The target was the anti-sigma factor antagonist.

Target sequence: MDLDLSARDLEGVSVVAVNGEIDVYTAPRLRDRITDLVGSGTYRIVIDLEGVEFLDSTGLGVLVGGLKKVRAHNGSLQLVCTQERLLKIFRITGLAKVFAIHEDVASAVAAA

Starting binder sequence: MSILERLIRAARELRRVIRRRKGEDSEEVLRLAEKAVDIVTNSKYREKYGGPDLAKDLLDLFRILKFLYEDDDR

Here is the predicted structure of the unmutated complex.
């Protein structure tokens, strides 16, 4: 139920580090953070999932919704994830074809 | 049609597409989709955790998953 979000700018890209669990209880906080960034004119976003302990369909929905929002402004939403358990979710859903998933923040920022 | 009704319809269509492709990965995705519908239709969660915005997020998810799973003669 705990989720910690922190954001920093790196080379013109907003990097949102997510720690804890993304589920029905916490996904709205991630959605609100992405919405606030886009509303303030930030369209190049990296979501760093390395600290994520759990991710369900509500979290996937927030990520898809965030991608849609930035793409409406010709932006990008990149992911950072090396956890095989989470990578499997992206692979079996086919979302690995939709999201660019990087091994580290530097690579994600370079692609944003 | 309400956003919730659209979500339920999208989930039914996704279920149909997924079930044509038997396999362990397809069953896991099906369970993920069905759990999401249960979450948004549970009034306790809807009142507390997001209502229409959560349903919209899940609708977008289900439409993408359906597209990715649709038969293109794999």
């Amino acid at each position: 139920m705990d989720l910690d979000l922190s954001a920093r700018d790196l080379e013109g890209v907003s990097v949102v580090a997510v720690n804890g669990e993304i589920d029905v209880y916490t996904a709205p906080r991630l959605r609100d953070r992405i919405t606030d960034l886009v509303g303030s004119g930030t369209y190049r976003i990296v979501i760093d999932l390395e600290g994520v302990e759990f991710l369900d369909s509500t979290g996937l929905g927030v990520l898809v919704g965030g991608l849609k929002k930035v793409r409406a402004h010709n932006g990008s939403l990149q992911l950072v994830c090396t956890q095989e358990r989470l990578l499997k979710i992206f692979r079996i859903t086919g979302l690995a074809k939709v999201f660019a998933i990087h091994e580290d923040v530097a690579s994600a920022v370079a692609a944003a | 049609m309400s956003i919730l009704e659209r979500l339920i319809r999208a989930a039914r269509e996704l279920r149909r597409v997924i079930r044509r492709r038997k396999g362990e990965d397809s069953e896991e995705v099906l369970r993920l989709a069905e759990k999401a519908v249960d979450i948004v239709t549970n009034s306790k969660y809807r009142e507390k955790y997001g209502g229409p915005d959560l349903a919209k997020d899940l609708l977008d998810l289900f439409r993408i998953l359906k597209f990715l799973y649709e038969d293109d003669d794999r």

All structures and binding outcomes here were predicted by computation, and none was measured in an assay.

The first step made the binder swap p.Ile64Leu in helix 4, where the isoleucine rested against target Val64. Predicted binding was preserved at about the same level, and the starting design remained the baseline. The leucine reached target Leu95 and Val98 as well as Val64, so a wider hydrophobic contact did not in itself bring a gain.

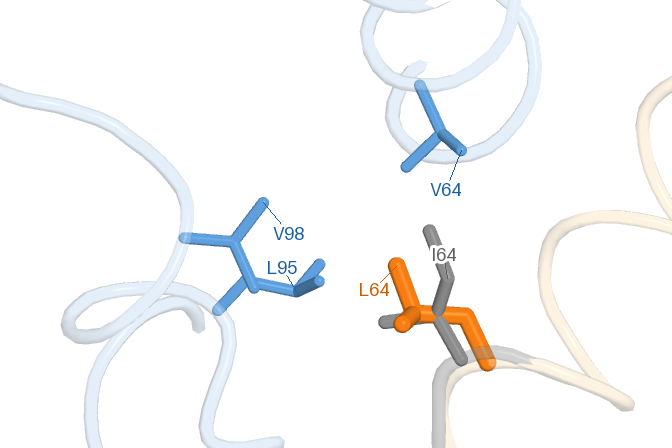
The p.Ile64Leu swap is shown with target Val64, Leu95 and Val98, the old side chain in gray, the new in orange and target residues in blue. Here and below, any dashes link polar atoms that lie close in one sampled model; the description keeps to bonds found in a majority of the models.

The second step combined p.Leu32Glu + p.Tyr45Phe + p.Asp57Val + p.Leu68Ala. Binder Leu32 had touched target Ser57 and Leu60, and binder Tyr45 had met target Val24 and hydrogen-bonded to target Tyr25. Binder Asp57 had formed a salt bridge with target Arg31, while binder Leu68 covered target Gly94, Leu95 and Val98. The modelled interface was plausibly far less stable, and the swaps were dropped. No reliable binding pose emerged. Losing two leucines and a salt bridge could explain this, although their effects were not separated.

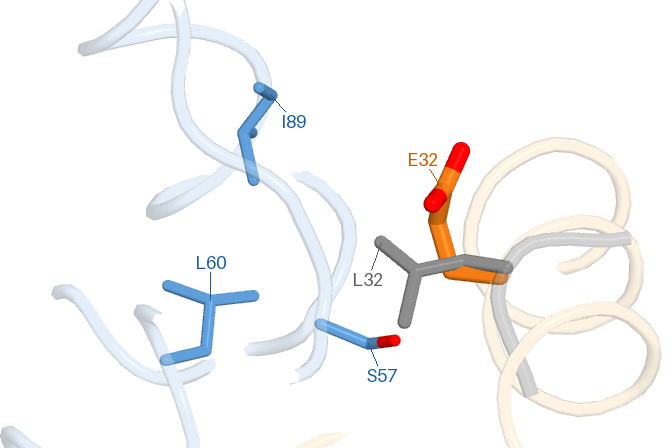
The p.Leu32Glu swap is overlaid on the baseline pose beside target Ser57, Leu60 and Ile89.

The third step tried p.Lys35Arg + p.Asp53Ala + p.Leu54Ile + p.Leu65Met. Binder Lys35 had no lasting contact. In helix 4, binder Asp53 had paired with target Arg31, binder Leu54 with target Thr58, and binder Leu65 with target Thr93 and Leu95. With these swaps, binding was predicted to improve, and all four entered the baseline. The arginine stayed free and the alanine only grazed target Arg31. The isoleucine met target Pro28, and the methionine kept target Thr93. Elsewhere, binder Leu61 gained target Leu95 and binder Val29 lost target Thr93. Repacking along helix 4 may have outweighed the lost salt bridge, but no single swap could be credited.

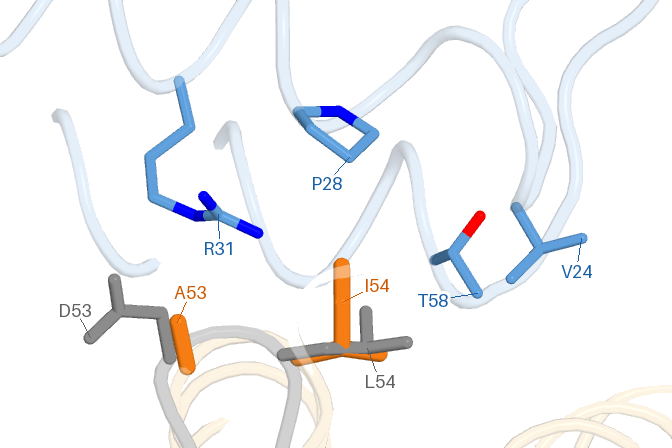
The p.Leu54Ile + p.Asp53Ala swaps are shown with target Val24, Pro28, Arg31 and Thr58.

The fourth step introduced p.Leu32Ile + p.Lys56Arg + p.Leu61Gln + p.Tyr69Phe. Binder Leu32 had contacted target Asp56 and Ser57, and binder Lys56 lay near the similarly charged target Lys68. Binder Leu61 had nestled among target Ser57, Leu60, Gly61 and Leu95, while binder Tyr69 hydrogen-bonded to the backbone of target Ile92. Predicted binding was severely impaired, and the baseline stood. The variant could not be placed with confidence. A polar amide in the largely nonpolar site of binder Leu61 was one likely cause.

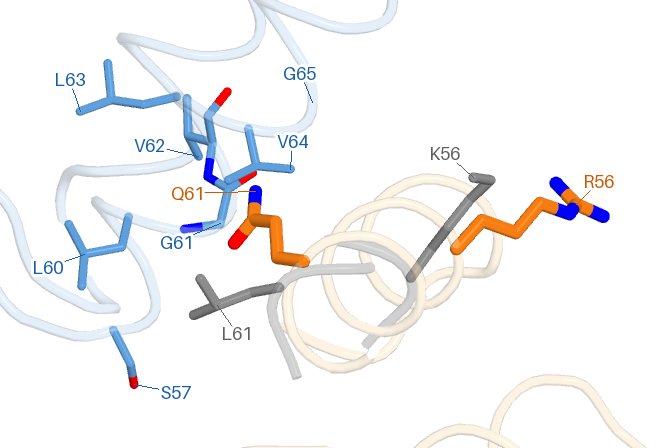
The p.Leu61Gln + p.Lys56Arg swaps are overlaid on the baseline pose with target Ser57 and Leu60 through Gly65.

The fifth step was p.Tyr49Pro + p.Gly50Asp + p.Phe67Glu. Binder Tyr49, in helix 3, had leaned on target Tyr25, whereas binder Gly50 and Phe67 made no consistent contact. The computed interface was plausibly much less stable, so nothing was kept. No dependable pose was found. The binder's own fold may have suffered, since proline disrupts helices and loop glycines often allow turns that other residues resist.

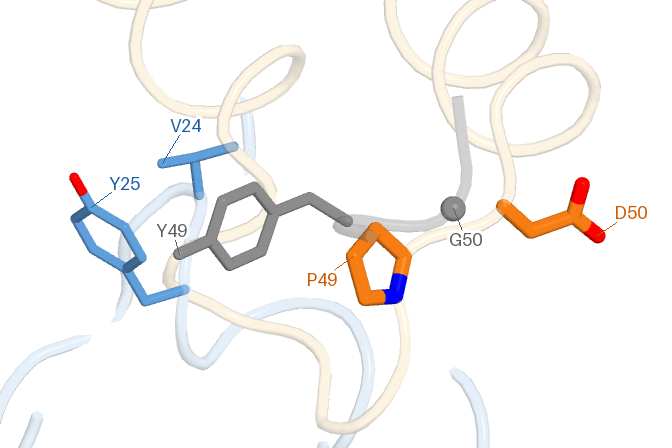
The p.Tyr49Pro + p.Gly50Asp swaps are overlaid on the baseline pose near target Val24 and Tyr25.

The sixth step made p.Met65Asn alone, replacing the helix 4 methionine that lay against target Thr93. If this swap were made, binding would be expected to suffer badly, and the baseline kept methionine. The complex had no trustworthy pose. Asparagine was probably too short and polar for a site that had accepted both leucine and methionine.

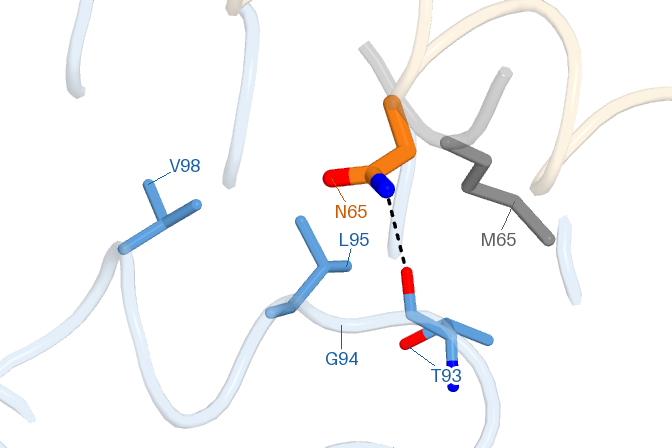
The p.Met65Asn swap is shown with target Thr93, Gly94, Leu95 and Val98.

The seventh step joined p.Ala36Gln + p.Leu58Asn + p.Leu68Asp. Binder Ala36 had brushed target Ser57, binder Leu58 had sat on target Ser57 and Thr58, and binder Leu68 had covered target Gly94, Leu95 and Val98. Predicted binding was greatly impaired, and the set was discarded. No clear binding arrangement remained. Burying polar groups in place of two leucines would be costly, which may account for the loss.

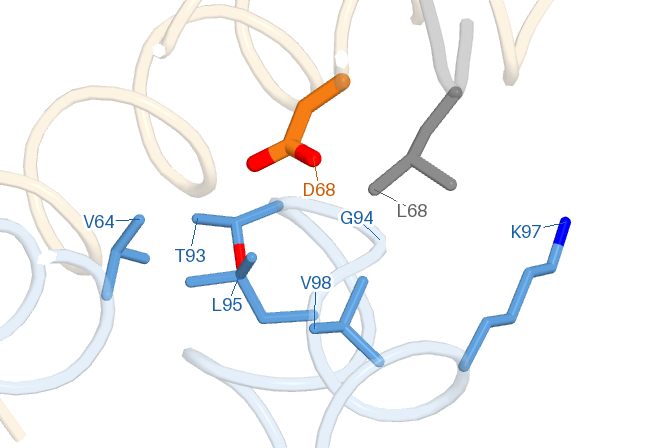
The p.Leu68Asp swap is overlaid on the baseline pose near target Gly94, Leu95, Lys97 and Val98.

The eighth step changed helix 2 through p.Ala33Ile + p.Ile39Glu + p.Val40Leu. Of these binder residues, only Ile39 had a steady partner, target Val24. The modelled interface was plausibly more stable, and the variant became the baseline. The glutamate still lay against target Val24, the new isoleucine and leucine lightly touched target Ser57 and Val24 respectively, and binder Ala53 settled onto target Arg31. The larger nonpolar side chains may have adjusted how the helices sat, but these small contact changes did not clearly explain the gain.

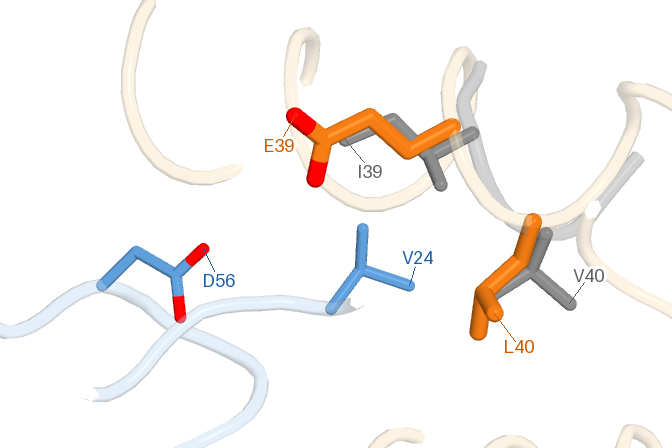
The p.Ile39Glu + p.Val40Leu swaps are shown with target Val24 and Asp56.

The ninth step tested p.Tyr45Gln + p.Asp57Gly + p.Leu61Ile + p.Leu68Trp. Binder Tyr45 had touched target Val24, and binder Asp57 target Gly61. Binder Leu61 had occupied its site around target Leu60, and binder Leu68 had met target Gly94 and Val98. With these swaps, binding was expected to be heavily compromised, and the baseline was unchanged. No pose was convincing. Glycine may have weakened helix 4, while isoleucine and tryptophan may have fitted poorly where leucines had been.

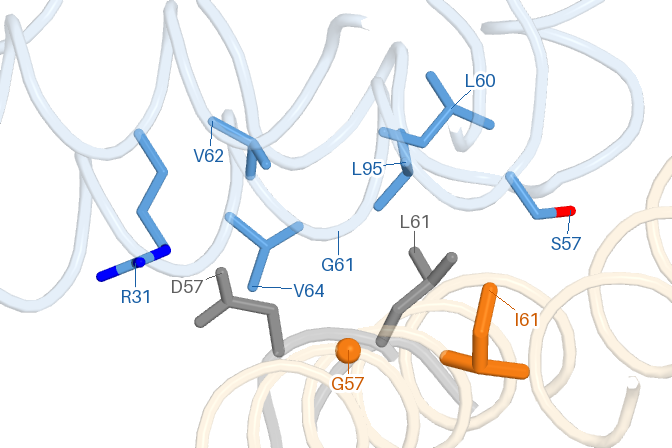
The p.Leu61Ile + p.Asp57Gly swaps are overlaid on the baseline pose with target Arg31, Ser57, Leu60, Gly61 and Leu95.

The tenth step, p.Glu28Asn, replaced a helix 2 glutamate that formed a salt bridge with target Lys88 and touched target Ile92. Predicted binding was roughly preserved, and the baseline retained glutamate. The asparagine lost the bridge and only skimmed target Ile92, suggesting that this charge pair contributed little.

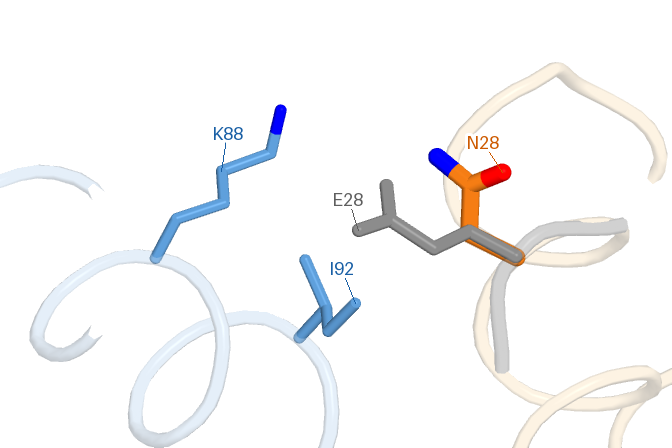
The p.Glu28Asn swap is shown with target Lys88 and Ile92.

The eleventh step applied p.Met65Asn to the current baseline, in which the methionine still contacted target Thr93. The predicted interface was plausibly far less stable, and the swap was set aside. This time the asparagine hydrogen-bonded to the backbone of target Thr93, while binder Leu32 lost contact with target Asp56. The hydrogen bond apparently could not replace nonpolar packing.

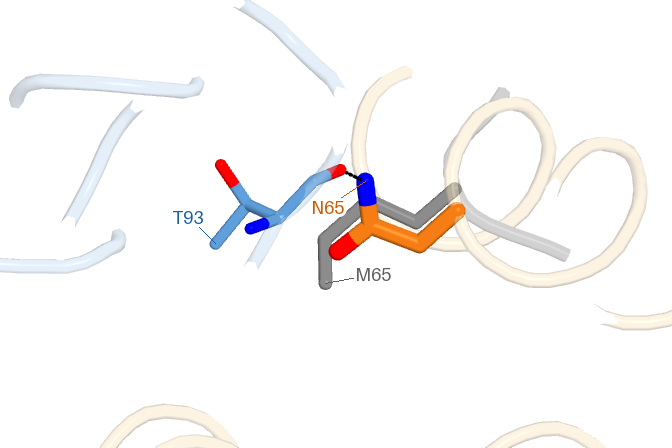
The p.Met65Asn swap is shown beside target Thr93.

The twelfth step brought p.Tyr49Ile + p.Asp57Gln + p.Leu68His. The tyrosine had touched target Tyr25, the aspartate target Gly61, and the leucine target Gly94 and Val98. If these swaps were made, binding would be expected to weaken, so the baseline held. The isoleucine shifted to target Val24, the glutamine reached target Gly61 and Gly65, and the histidine met target Thr93 and Gly94. Binder Arg35 and Ile64 gained target Phe54 and Val64 respectively, while binder Ala53 lost target Arg31. The added contacts perhaps counted for less than the packing surrendered at target Tyr25 and Val98.

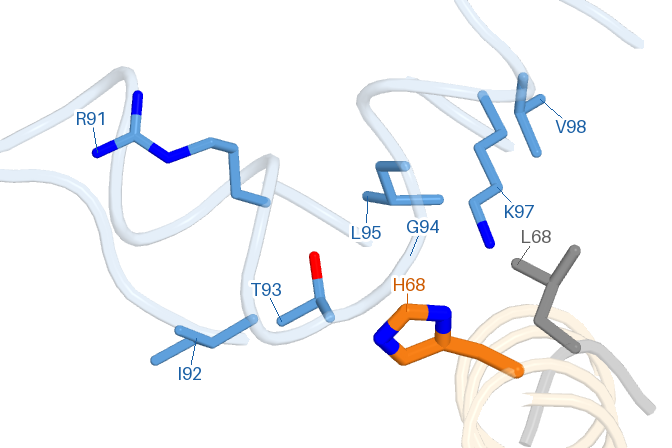
The p.Leu68His swap is shown with target Arg91 through Leu95, Lys97 and Val98.

The thirteenth step made p.Leu58Val in helix 4, where the leucine touched target Ser57 and Thr58. Predicted binding was improved, and valine joined the baseline. It kept only the contact with target Thr58. Because the swap came alone, the gain belonged to it. A smaller side chain that remained nonpolar possibly let the two helices meet with less crowding.

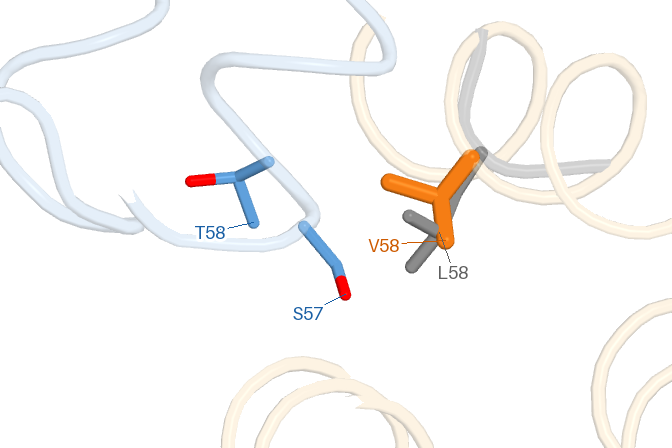
The p.Leu58Val swap is shown with target Ser57 and Thr58.

The fourteenth step combined p.Ile64Leu + p.Tyr69Phe + p.Asp72Ala, all in helix 4. The isoleucine had grazed target Val64 and Leu95, the tyrosine had hydrogen-bonded to the backbone of target Ile92, and the aspartate had formed a salt bridge with target Lys97. The modelled interface was plausibly about as stable as before, leaving the baseline in place. The leucine engaged target Val64, Leu95 and Val98, the phenylalanine lay on target Thr93, and the alanine scarcely reached target Lys97. Either the polar links mattered little or the new packing offset their loss.

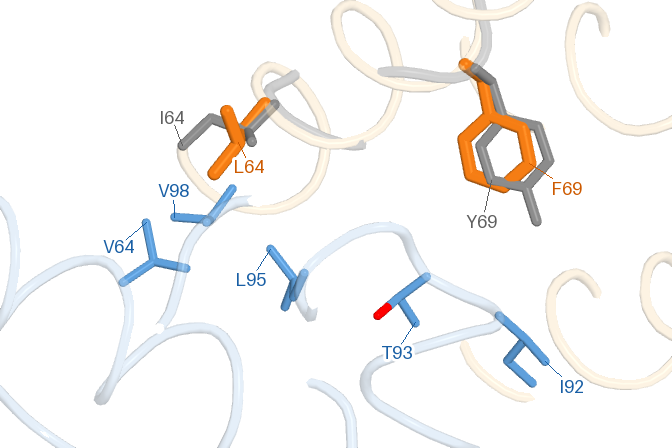
The p.Ile64Leu + p.Tyr69Phe swaps are shown with target Val64, Ile92, Thr93, Leu95 and Val98.

The fifteenth step tried p.Val29Met + p.Tyr49His + p.Ile64Val + p.Met65Tyr. Binder Val29, Tyr49 and Met65 had contacted target Ile92, Tyr25 and Thr93 respectively, while binder Ile64 made only glancing contacts. With these swaps, binding was predicted to be severely compromised, and none was carried forward. No reliable pose resulted. Larger residues may have crowded target Ile92 and Thr93, though the cause was not isolated.

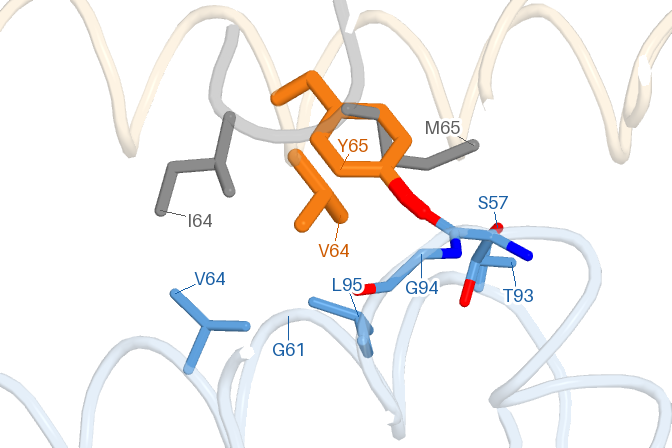
The p.Met65Tyr + p.Ile64Val swaps are shown with target Ser57, Gly61, Val64 and Thr93 through Leu95.

The sixteenth step, p.Arg9Gln, changed a helix 1 arginine with no persistent target contact. Predicted binding was essentially preserved, and the baseline kept arginine. The glutamine found no partner either, consistent with a position outside the interface.

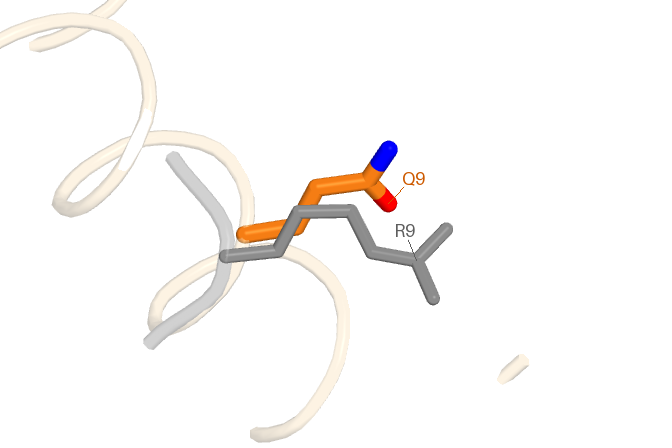
The p.Arg9Gln swap is shown with no target residue near enough to draw.

The seventeenth step was p.Leu32Pro + p.Tyr45Ile + p.Val58Ile. Binder Leu32 had touched target Asp56 and made a backbone hydrogen bond to target Ser57. Binder Tyr45 and Val58 had rested on target Val24 and Thr58 respectively. The computed interface was plausibly much less stable, and the swaps were dropped. The variant had no dependable pose. Proline may have distorted helix 2, although the other swaps could also have contributed.

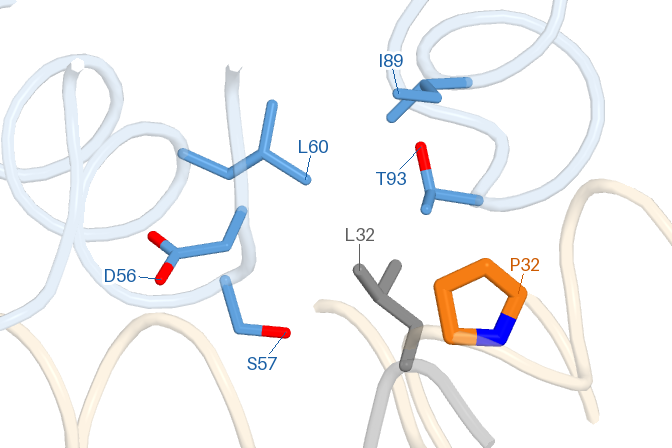
The p.Leu32Pro swap is overlaid on the baseline pose with target Asp56, Ser57, Leu60, Ile89 and Thr93.

The best design overall came from the thirteenth step and carried p.Ala33Ile + p.Lys35Arg + p.Ile39Glu + p.Val40Leu + p.Asp53Ala + p.Leu54Ile + p.Leu58Val + p.Leu65Met. Its predicted binding was far better than that of the starting design, and its interface was modelled with confidence.

Final binder sequence: MSILERLIRAARELRRVIRRRKGEDSEEVLRLIERAVDELTNSKYREKYGGPAIAKDVLDLFRIMKFLYEDDDR

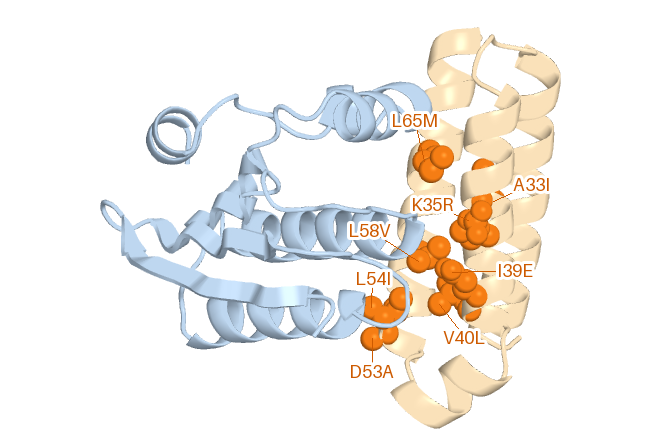
The whole final complex is shown with the target in pale blue, the binder in pale orange and side chains changed from the start as orange spheres.

The predictions favored a nonpolar face on binder helix 4. Binder Ile54 met target Ala27, Pro28, Arg31 and Thr58, binder Leu61 sat among target Ser57, Leu60, Gly61 and Leu95, and binder Leu68 covered target Gly94 and Val98. The clearest preferences were for valine over leucine at binder position 58 and for methionine over asparagine at binder position 65. Alongside this face, binder Leu32 met target Asp56 and Ser57, and the aromatic binder Tyr45 and Tyr49 covered target Val24 and Tyr25. Every variant that replaced binder Leu32, Tyr45, Tyr49, Asp57, Leu61 or Leu68 fared worse, but always with other swaps present, so the case for keeping each was indirect.

Binder acids paired with target Arg31, Lys68, Lys88 and Lys97, although the bridge from binder Glu28 appeared dispensable, and extra packing from binder position 64 brought no evident benefit. Overall, the predictions favored closely fitting nonpolar side chains over simply adding contacts. They weighed against short polar residues on the central face and, less certainly, against bulky aromatics at binder positions 65 and 68 and proline or glycine within the contacting helices.